# Nanobody recognition of a helical surface on replication initiator protein A

The nanobody in this study covered a mostly helical surface of replication initiator protein A from Lachnospiraceae. Tyrosines, serines, charged residues and a methionine lay along the helical stretch, with loops at its margins.

Target sequence: MMSNQDYMPVECLLVPKALFKDARYCSLSTTAKVLYSLMLDRLRYAAQNKWIDQKGRPYVIYPKSEMIRDLNSTRYRVDYAVSELESMGNMVRVVKDNGRPNRFYINDISKMNEELPV

Starting nanobody: QVKLQESGGGLVQPGESLTLSCAVSVRIFNPDILGWYRQAPGKQREMVASIIGSDRINYLDSVKGRFTVSRDNTKNTVKLQMNSLKPEDTAIYYCNAHIRQDDELDSYWGQGTQVTVSS

The predicted pose of the binder on its target:
């Protein structure tokens, strides 16, 4: 008998279904949806990469050249996708870090939308 | 060289209205994204309203139905109509635009305009 673990693919990107089902997010470009999912995936390594700010908040370092490569996309589309995510107000906050790569703080919208205690 | 200047802030009573305006100085007014953000003392800046592209509009949940964002491409402005104002709307309001120049898409901010709603 096969379990859910037997069906888990190797090297997969988990894409929150809310990006397609929730009216707040469904109009995001496909590039933005995938980029956001890559950001969430990268966030899993924040502690290992020492991506923790002075207040203990995890962040992601994600250079634009890496975004372009990971998405197999263009700078134009990646720039626009980052701006889309930032302009949603509740998904990504980009913080400039004087002379260093930008810090990306990512809110996990699947936890905000999935289950609220009643 | 891109400059954003907000106007229209002030002191009002609860339930009153204000219209904020943002003048965008740029050679060609074709911003990819326009938005209004606010920051109350001791709080993080938060998105209030955004226009993405020509027709995608987003609002902060607590202002939806009370605030309306619009753009006027003939006057190079973006406006925020704020109706039914509440004390919790008190903040500095900032205009934001994402504009592509020299193959780079950059975010530009105004200096802010204060909105105070009496408690």
């Amino acid at each position: 008998m096969m379990s859910n673990q037997d069906y888990m693919p190797v090297e997969c990107l988990l894409v929150p279904k809310a990006l397609f089902k929730d009216a707040r997010y469904c109009s995001l470009s496909t590039t933005a949806k995938v980029l956001y999912s890559l950001m969430l995936d990268r966030l899993r390594y924040a502690a290992q990469n020492k991506w923790i700010d002075q207040k203990g908040r995890p962040y992601v370092i994600y250079p634009k050249s890496e975004m372009i490569r990971d998405l197999n996309s263009t700078r134009y589309r990646v720039d626009y996708a980052v701006s889309e995510l930032e302009s949603m107000g509740n998904m990504v906050r980009v913080v400039k870090d004087n002379g260093r790569p930008n810090r990306f703080y990512i809110n996990d919208i699947s936890k905000m939308n999935e289950e609220l205690p009643v | 060289q891109v400059k954003l200047q907000e106007s229209g802030g002030g002191l009002v009573q609860p339930g009153e209205s204000l219209t904020l305006s943002c003048a965008v100085s740029v050679r060609i007014f074709n911003p990819d994204i326009l938005g209004w953000y606010r920051q109350a003392p001791g709080k993080q800046r938060e998105m209030v309203a955004s226009i993405i592209g020509s027709d995608r509009i987003n609002y902060l949940d607590s202002v939806k139905g009370r605030f309306t964002v619009s753009r006027d491409n003939t006057k190079n402005t973006v406006k925020l109509q704020m109706n039914s104002l509440k004390p919790e709307d008190t903040a500095i309001y900032y205009c934001n635009a994402h504009i592509r120049q020299d193959d780079e898409l950059d975010s530009y901010w105004g200096q802010g305009t204060q909105v105070t709603v009496s408690s």

All structures and binding outcomes described here were predicted by computer, not measured. Residues are numbered sequentially along each chain, without an antibody numbering scheme.

In the nanobody's first complementarity-determining region (CDR1), D32 rested on target Y80, and I33 on target S83 and S87. From CDR2, S50, I52, R56 and N58 together met target E84, S87 and M88, with R56 also reaching S27 and Y80. From CDR3, H98, R100, E104 and L105 engaged the target between R75 and S83. Framework residue M47 lay against target G89.

Each trial mutated the best design so far, called the template, and was compared with it. All mutations were in the nanobody.

## Trial 1: N58Q + R100V

With N58Q + R100V, predicted affinity was far lower. N58 had rested on target M88, while R100 had lain against target Y76, hydrogen-bonded to its backbone and formed a salt bridge with D79. Valine lacks arginine's charge and reach, and glutamine moves the amide outward. No reliable binding arrangement emerged, and either change could have been responsible.

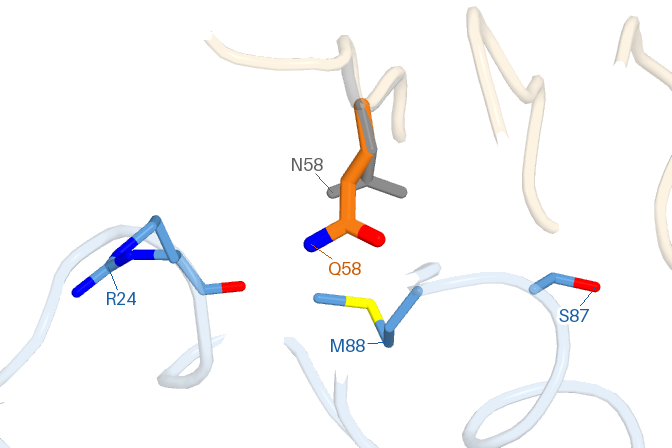
N58Q overlaid on the template's pose, with the old side chain gray, the new one orange and target R24, S87 and M88 blue. Only one of the repeated predictions is pictured each time, with dashes for its possible hydrogen bonds; some don't hold up in repeat predictions, and the text doesn't count them.

## Trial 2: D32S + I33S

The D32S + I33S variant was inferior by the score. S32 still touched target Y80, but position 33 exchanged packing against target S83 and S87 for a hydrogen bond to S87. Nanobody H98 also switched its hydrogen bond from target S83 to E86. The new polar contact may not have repaid the loss of isoleucine's nonpolar surface, although neither mutation was tested alone.

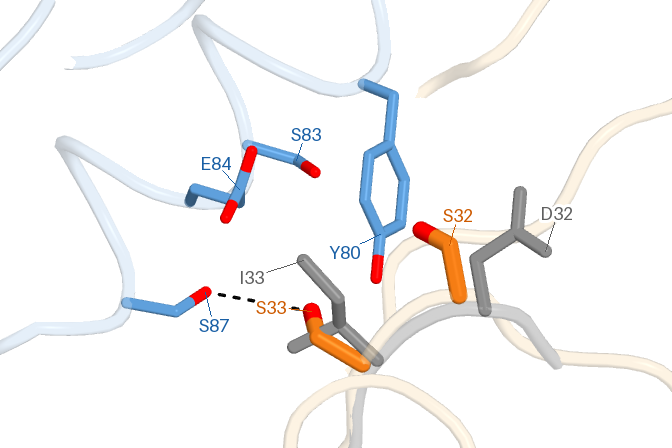
D32S + I33S beside target Y80, S83, E84 and S87.

## Trial 3: N58L + D103E

Predicted affinity was much lower after N58L + D103E. Leucine might seem a natural partner for target M88, which N58 had touched, but it removes a polar amide. D103 had only grazed target D79, and a longer acid may have brought like charges closer. The variant could not be placed reliably, leaving the cause unresolved.

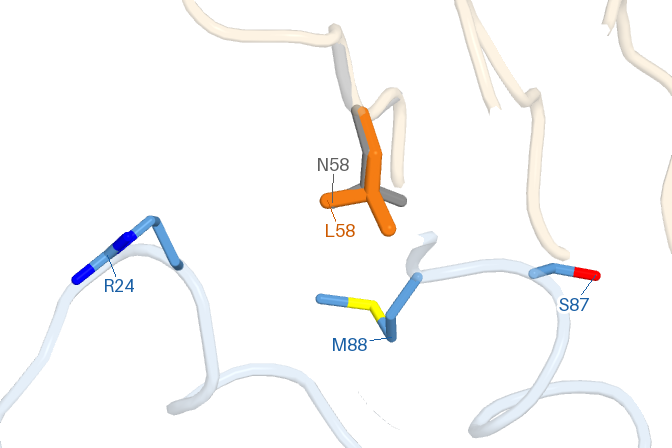
N58L on the template's pose, near target R24, S87 and M88.

## Trial 4: D32W + I33F

D32W + I33F proved far inferior by the score. Two aromatic side chains replaced smaller ones that had already touched target Y80, S83 and S87. Crowding between CDR1 and the helix is plausible, though there was no dependable complex in which to check it.

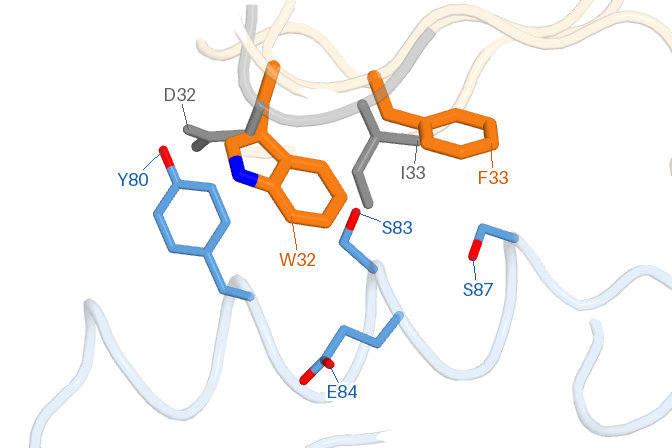
D32W + I33F with target Y80, S83, E84 and S87.

## Trial 5: D103N + L105K

The CDR3 pair D103N + L105K gave far lower predicted affinity. D103 had been marginal to the interface, whereas L105 had packed against target D79 and Y80. Lysine could in principle pair with D79, but the binding geometry became uncertain. Putting a charge in a position suited to nonpolar packing may have been costly.

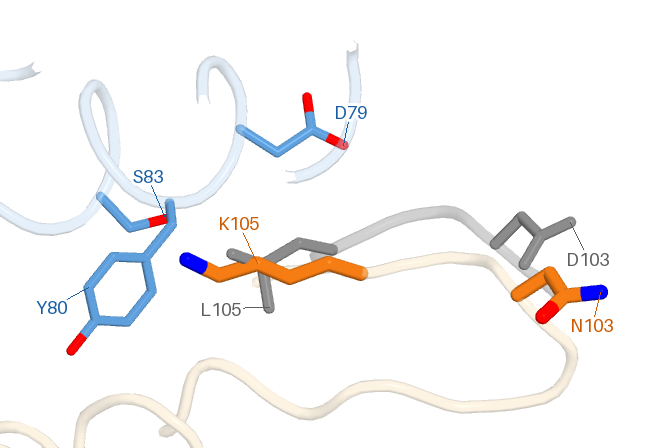
D103N + L105K on the template's pose, beside target D79, Y80 and S83.

## Trial 6: G53Q + L105I

By the score, G53Q + L105I was markedly inferior, and no convincing complex was found. Glutamine added bulk in CDR2 where G53 had just brushed target Y80. Isoleucine kept position 105 hydrophobic but branches closer to the backbone, possibly spoiling the fit against target D79 and Y80. The two effects could not be separated.

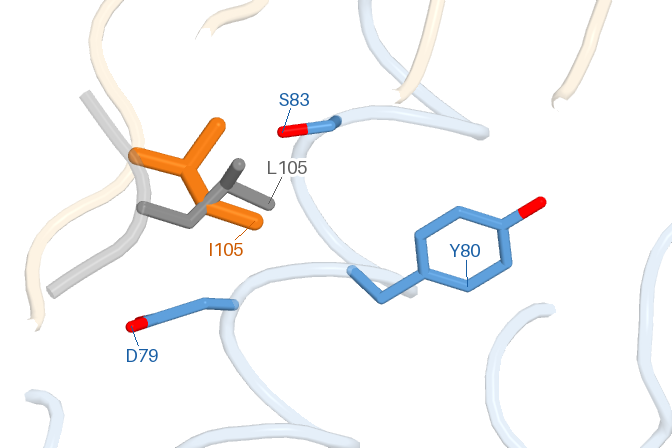
L105I beside target D79, Y80 and S83.

## Trial 7: L105N

L105N alone made predicted affinity far lower and left the nanobody's placement uncertain. Asparagine branches at the same point as leucine but ends in a polar amide. The result suggests that the contact with target D79 and Y80 depended on leucine's nonpolar surface.

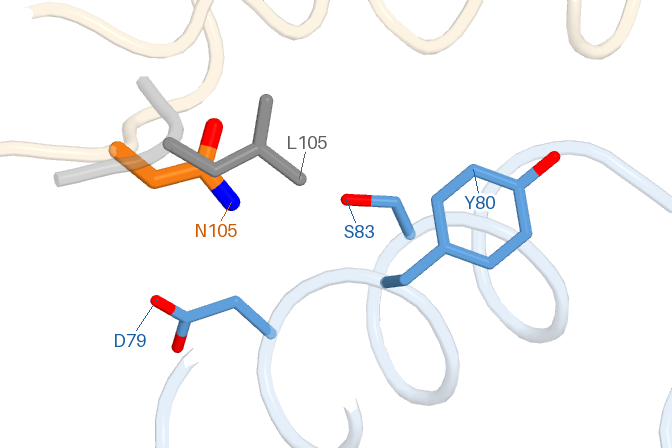
L105N near target D79, Y80 and S83.

## Trial 8: N58L + R100H

Combining N58L + R100H gave a design far inferior by the score, with no trustworthy pose. Histidine is shorter than arginine and usually neutral, so it would probably replace the salt bridge to target D79 poorly. The residue facing target M88 changed too, so the loss could not be assigned to either position.

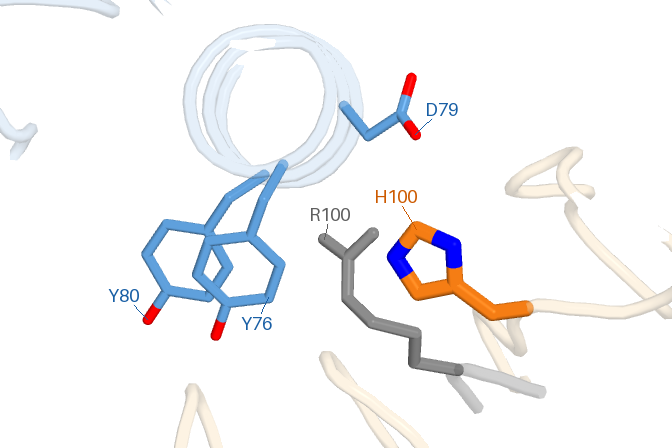
R100H with target Y76, D79 and Y80.

## Trial 9: I33Y + R56K

For I33Y + R56K, predicted affinity was much lower. R56 had hydrogen-bonded to target Y80 and the S27 backbone while forming a salt bridge with E84. Lysine keeps the charge but lacks arginine's broad hydrogen-bonding head, and tyrosine at 33 might crowd target S83 and S87. The modelled complex was too uncertain to distinguish these explanations.

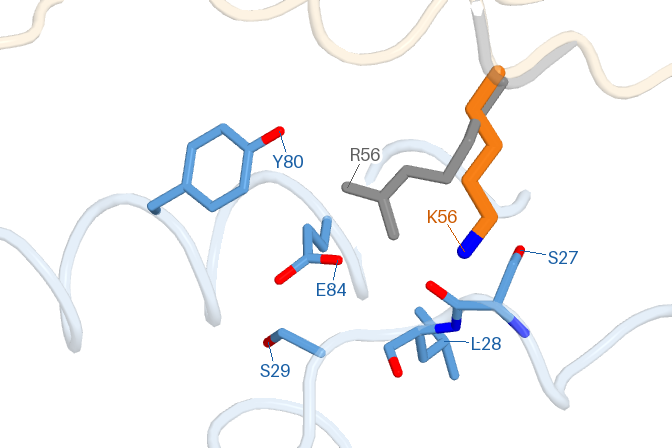
R56K on the template's pose, near target S27, Y80 and E84.

## Trial 10: S50K + L105K

S50K + L105K was far inferior by the score and yielded no credible arrangement. The small S50 had fitted against target S87 and hydrogen-bonded to its backbone, probably leaving little room for lysine. Losing leucine against target D79 and Y80 was a second likely cost.

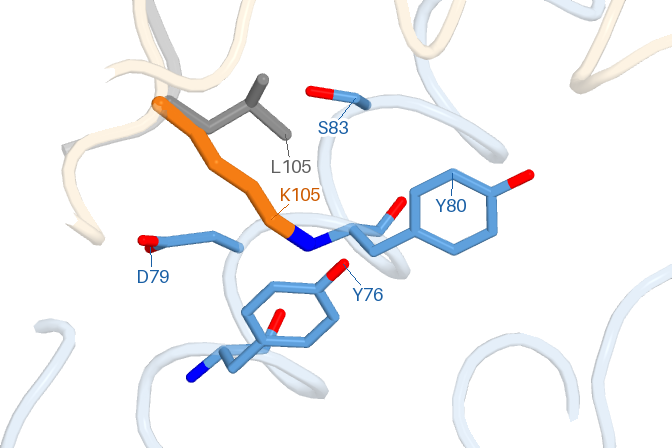
L105K on the template's pose, beside target Y76, D79 and Y80.

## Trial 11: L105Y

The single mutation L105Y led to far lower predicted affinity. An aromatic ring might have stacked on target Y80, but no dependable pose supported this. Together with L105N, the result suggests that the site selected for both nonpolar character and leucine's size and shape.

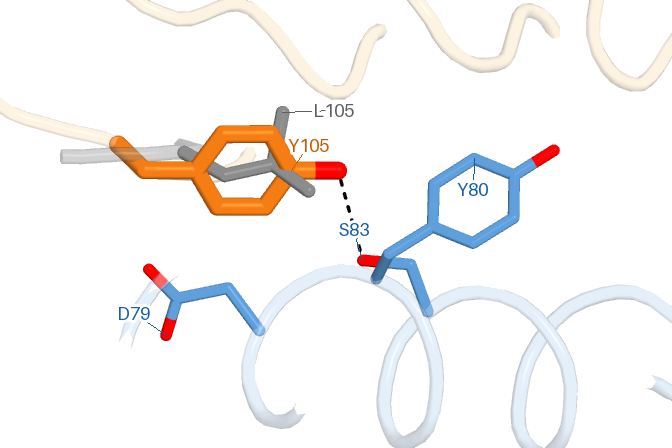
L105Y with target D79, Y80 and S83.

## Trial 12: D32E + S50R

D32E + S50R came out greatly inferior by the score. Both mutations lengthened side chains already touching the target, at Y80 and S87 respectively, and arginine removed serine's hydroxyl. Crowding is a reasonable inference, although the nanobody could not be positioned with confidence. The starting design remained the template.

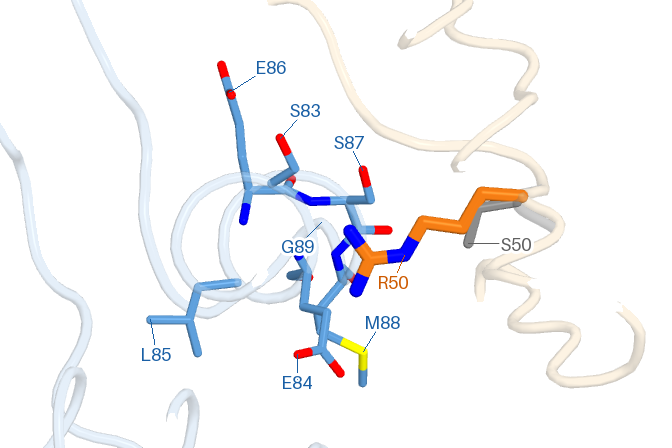
S50R on the template's pose, alongside target residues S83 to G89.

## Trial 13: P31G

With P31G, predicted affinity was higher. Proline had made no persistent contact, whereas the glycine backbone hydrogen-bonded to target Y80. Nanobody D32 lost its packing on Y80, I33 moved from target S87 onto Y80 and E84, and H98 gained contact with target E86.

Removing proline frees a backbone NH and permits more backbone conformations, which probably let CDR1 settle differently against the helix. The variant became the template.

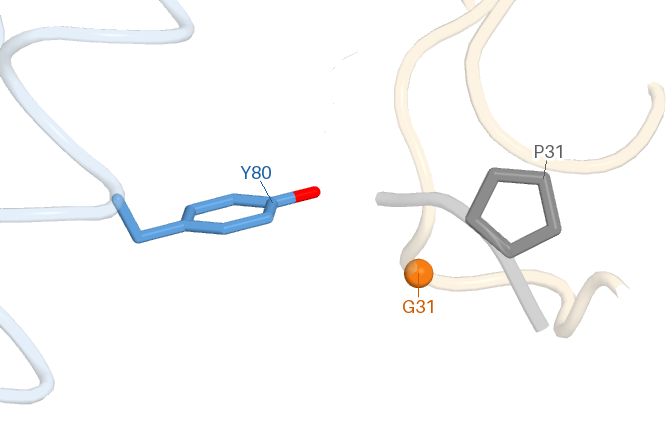
P31G beside target Y80, with the earlier nanobody overlaid on the new pose.

## Trial 14: D103N + E104G

D103N + E104G was superior by the score, and both mutations were carried forward. In the template, D103 had only grazed target Y76, and E104 no longer held its original salt bridge to target R75. N103 now formed a backbone-to-backbone hydrogen bond with Y76, while G104 lightly touched target R75, Y76 and D79.

Elsewhere, nanobody I52 gained packing on target Y80 and S87, and M47 traded contact with target G89 for a backbone hydrogen bond to N90. The contacts of I33 with target E84 and H98 with target E86 were lost. Less negative charge near D79, or a more flexible CDR3, may have helped, but neither mutation can be credited separately.

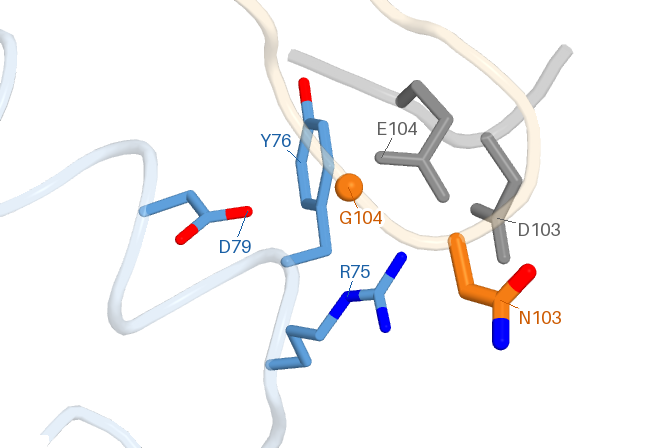
D103N + E104G with target R75, Y76 and D79.

## Trial 15: R100H

On its own, R100H gave much lower predicted affinity. Arginine had packed against target Y76, by now without the D79 salt bridge. Histidine kept that packing, added a hydrogen bond to Y76 and reached target Y80. However, nanobody N103 lost its backbone bond to Y76 and I52 lost contact with target Y80 and S87, although I33 regained target E84. The local gains apparently came at the expense of the wider fit.

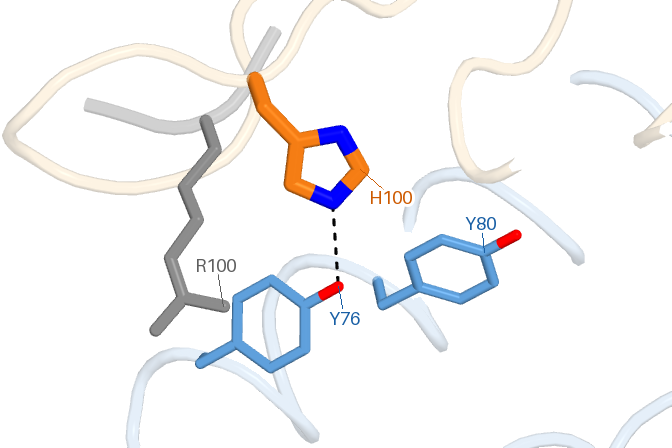
R100H beside target Y76 and Y80.

## Trial 16: G31Y + N58D

The G31Y + N58D variant was far inferior by the score and had no well-defined pose. Tyrosine may have restricted the backbone geometry through which G31 bonded to target Y80. Aspartate introduced a charge where N58 had met the nonpolar target M88, another possible penalty.

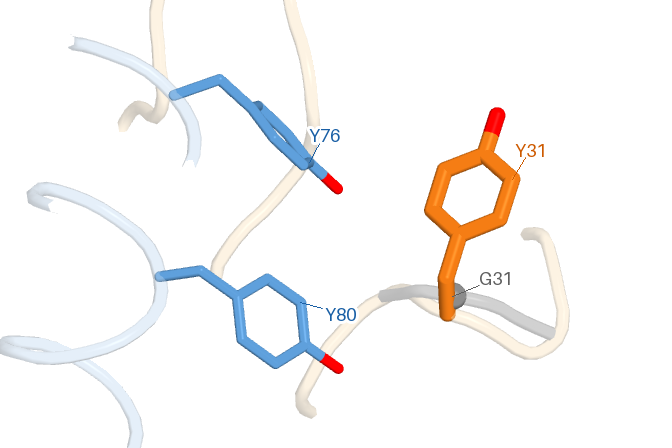
G31Y on the template's pose, near target Y76 and Y80.

## Trial 17: D32N + R56K

Predicted affinity was higher for D32N + R56K, which became the template. D32 had only brushed target Y80, and N32 made no lasting contact. R56 had bonded to the target S27 backbone and paired with E84, whereas K56 hydrogen-bonded to the target R24 backbone and lay against M88.

Nanobody I33 regained target E84, and M47 returned from target N90 to G89. Nanobody Y37 lost a hydrogen bond to the target E86 backbone, and I52 lost contact with target Y80. Lysine's new contacts or the removal of an acid may explain the gain. Since lysine was acceptable here, I33Y looks the likelier cause of the loss in trial 9, though that template differed.

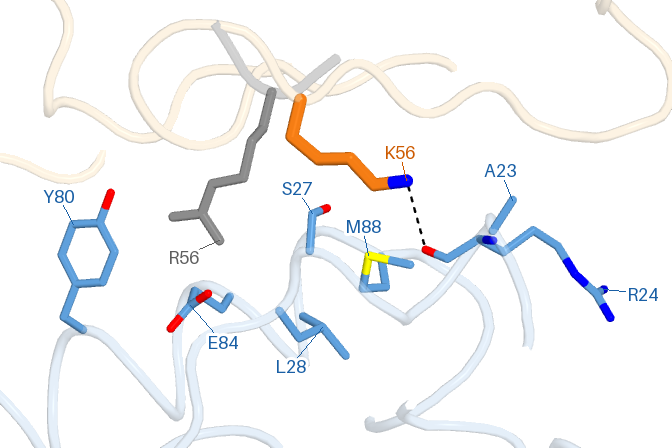
R56K with target R24, S27, E84 and M88.

## Trial 18: G31R + G104D

By the score, G31R + G104D was far inferior. R31 preserved the backbone hydrogen bond to target Y80, while D104 lost glycine's light contacts. In CDR2, I52 left target E84 and S87, and the hydrogen bond to the target R24 backbone passed from K56 to N58. Replacing the glycines may have strained the loops, or the added acid may have been repelled by target D79. Keeping the Y80 bond was not sufficient.

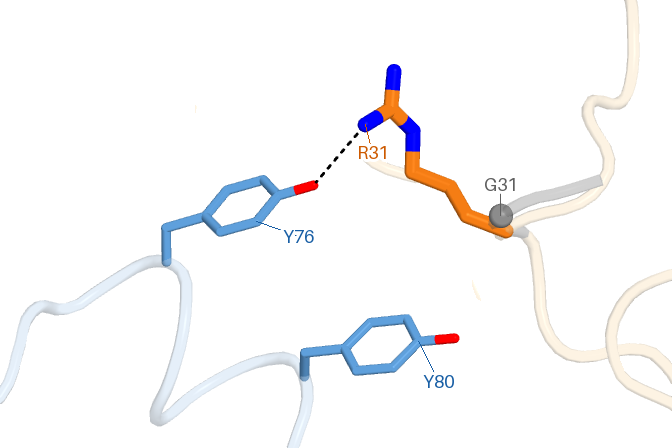
G31R beside target Y76 and Y80.

## P31G + D32N + R56K + D103N + E104G

The best design came from trial 17. Its predicted affinity was far higher than that of the starting nanobody, and its interface was modelled with confidence.

Final nanobody: QVKLQESGGGLVQPGESLTLSCAVSVRIFNGNILGWYRQAPGKQREMVASIIGSDKINYLDSVKGRFTVSRDNTKNTVKLQMNSLKPEDTAIYYCNAHIRQDNGLDSYWGQGTQVTVSS

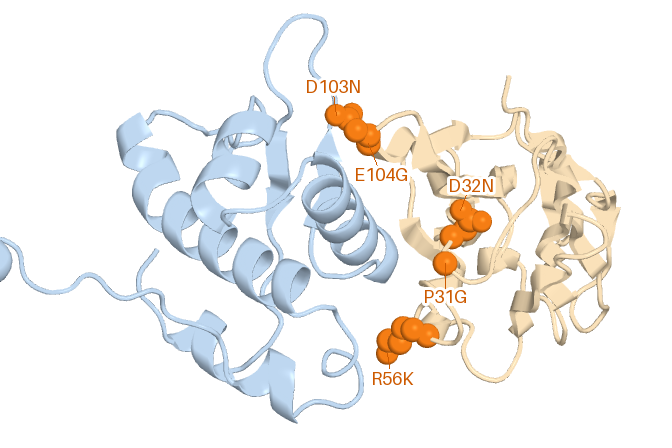
The final complex, with the target pale blue, the nanobody pale orange and side chains that differ from the start as orange spheres.

## What this surface favored in a binder

The predictions favored aliphatic side chains against the helix: L105 on target Y76, D79 and Y80, I33 on target Y80, S83 and E84, and I52 on target E84 and S87. Single mutations gave the clearest support to leucine at 105, over asparagine or tyrosine, and to arginine at 100 against target Y76, over histidine. Small, neutral polar residues persisted at 50 and 58, facing target S87 and M88, although alternatives were tested only in pairs. Nanobody M47, I52 and H98 made contacts but were never varied.

Around these positions, the predictions favored flexible, less acidic loops that bonded through their backbones. Glycine at 31 engaged target Y80, and N103, introduced with G104, engaged target Y76. Lysine at 56, introduced with N32, reached target R24 and M88.

On this computed evidence, the changes to avoid are replacing L105 or R100 and, less certainly, adding bulk at 31, 32, 33 or 50, shrinking I33, altering N58 or restoring an acid at 104.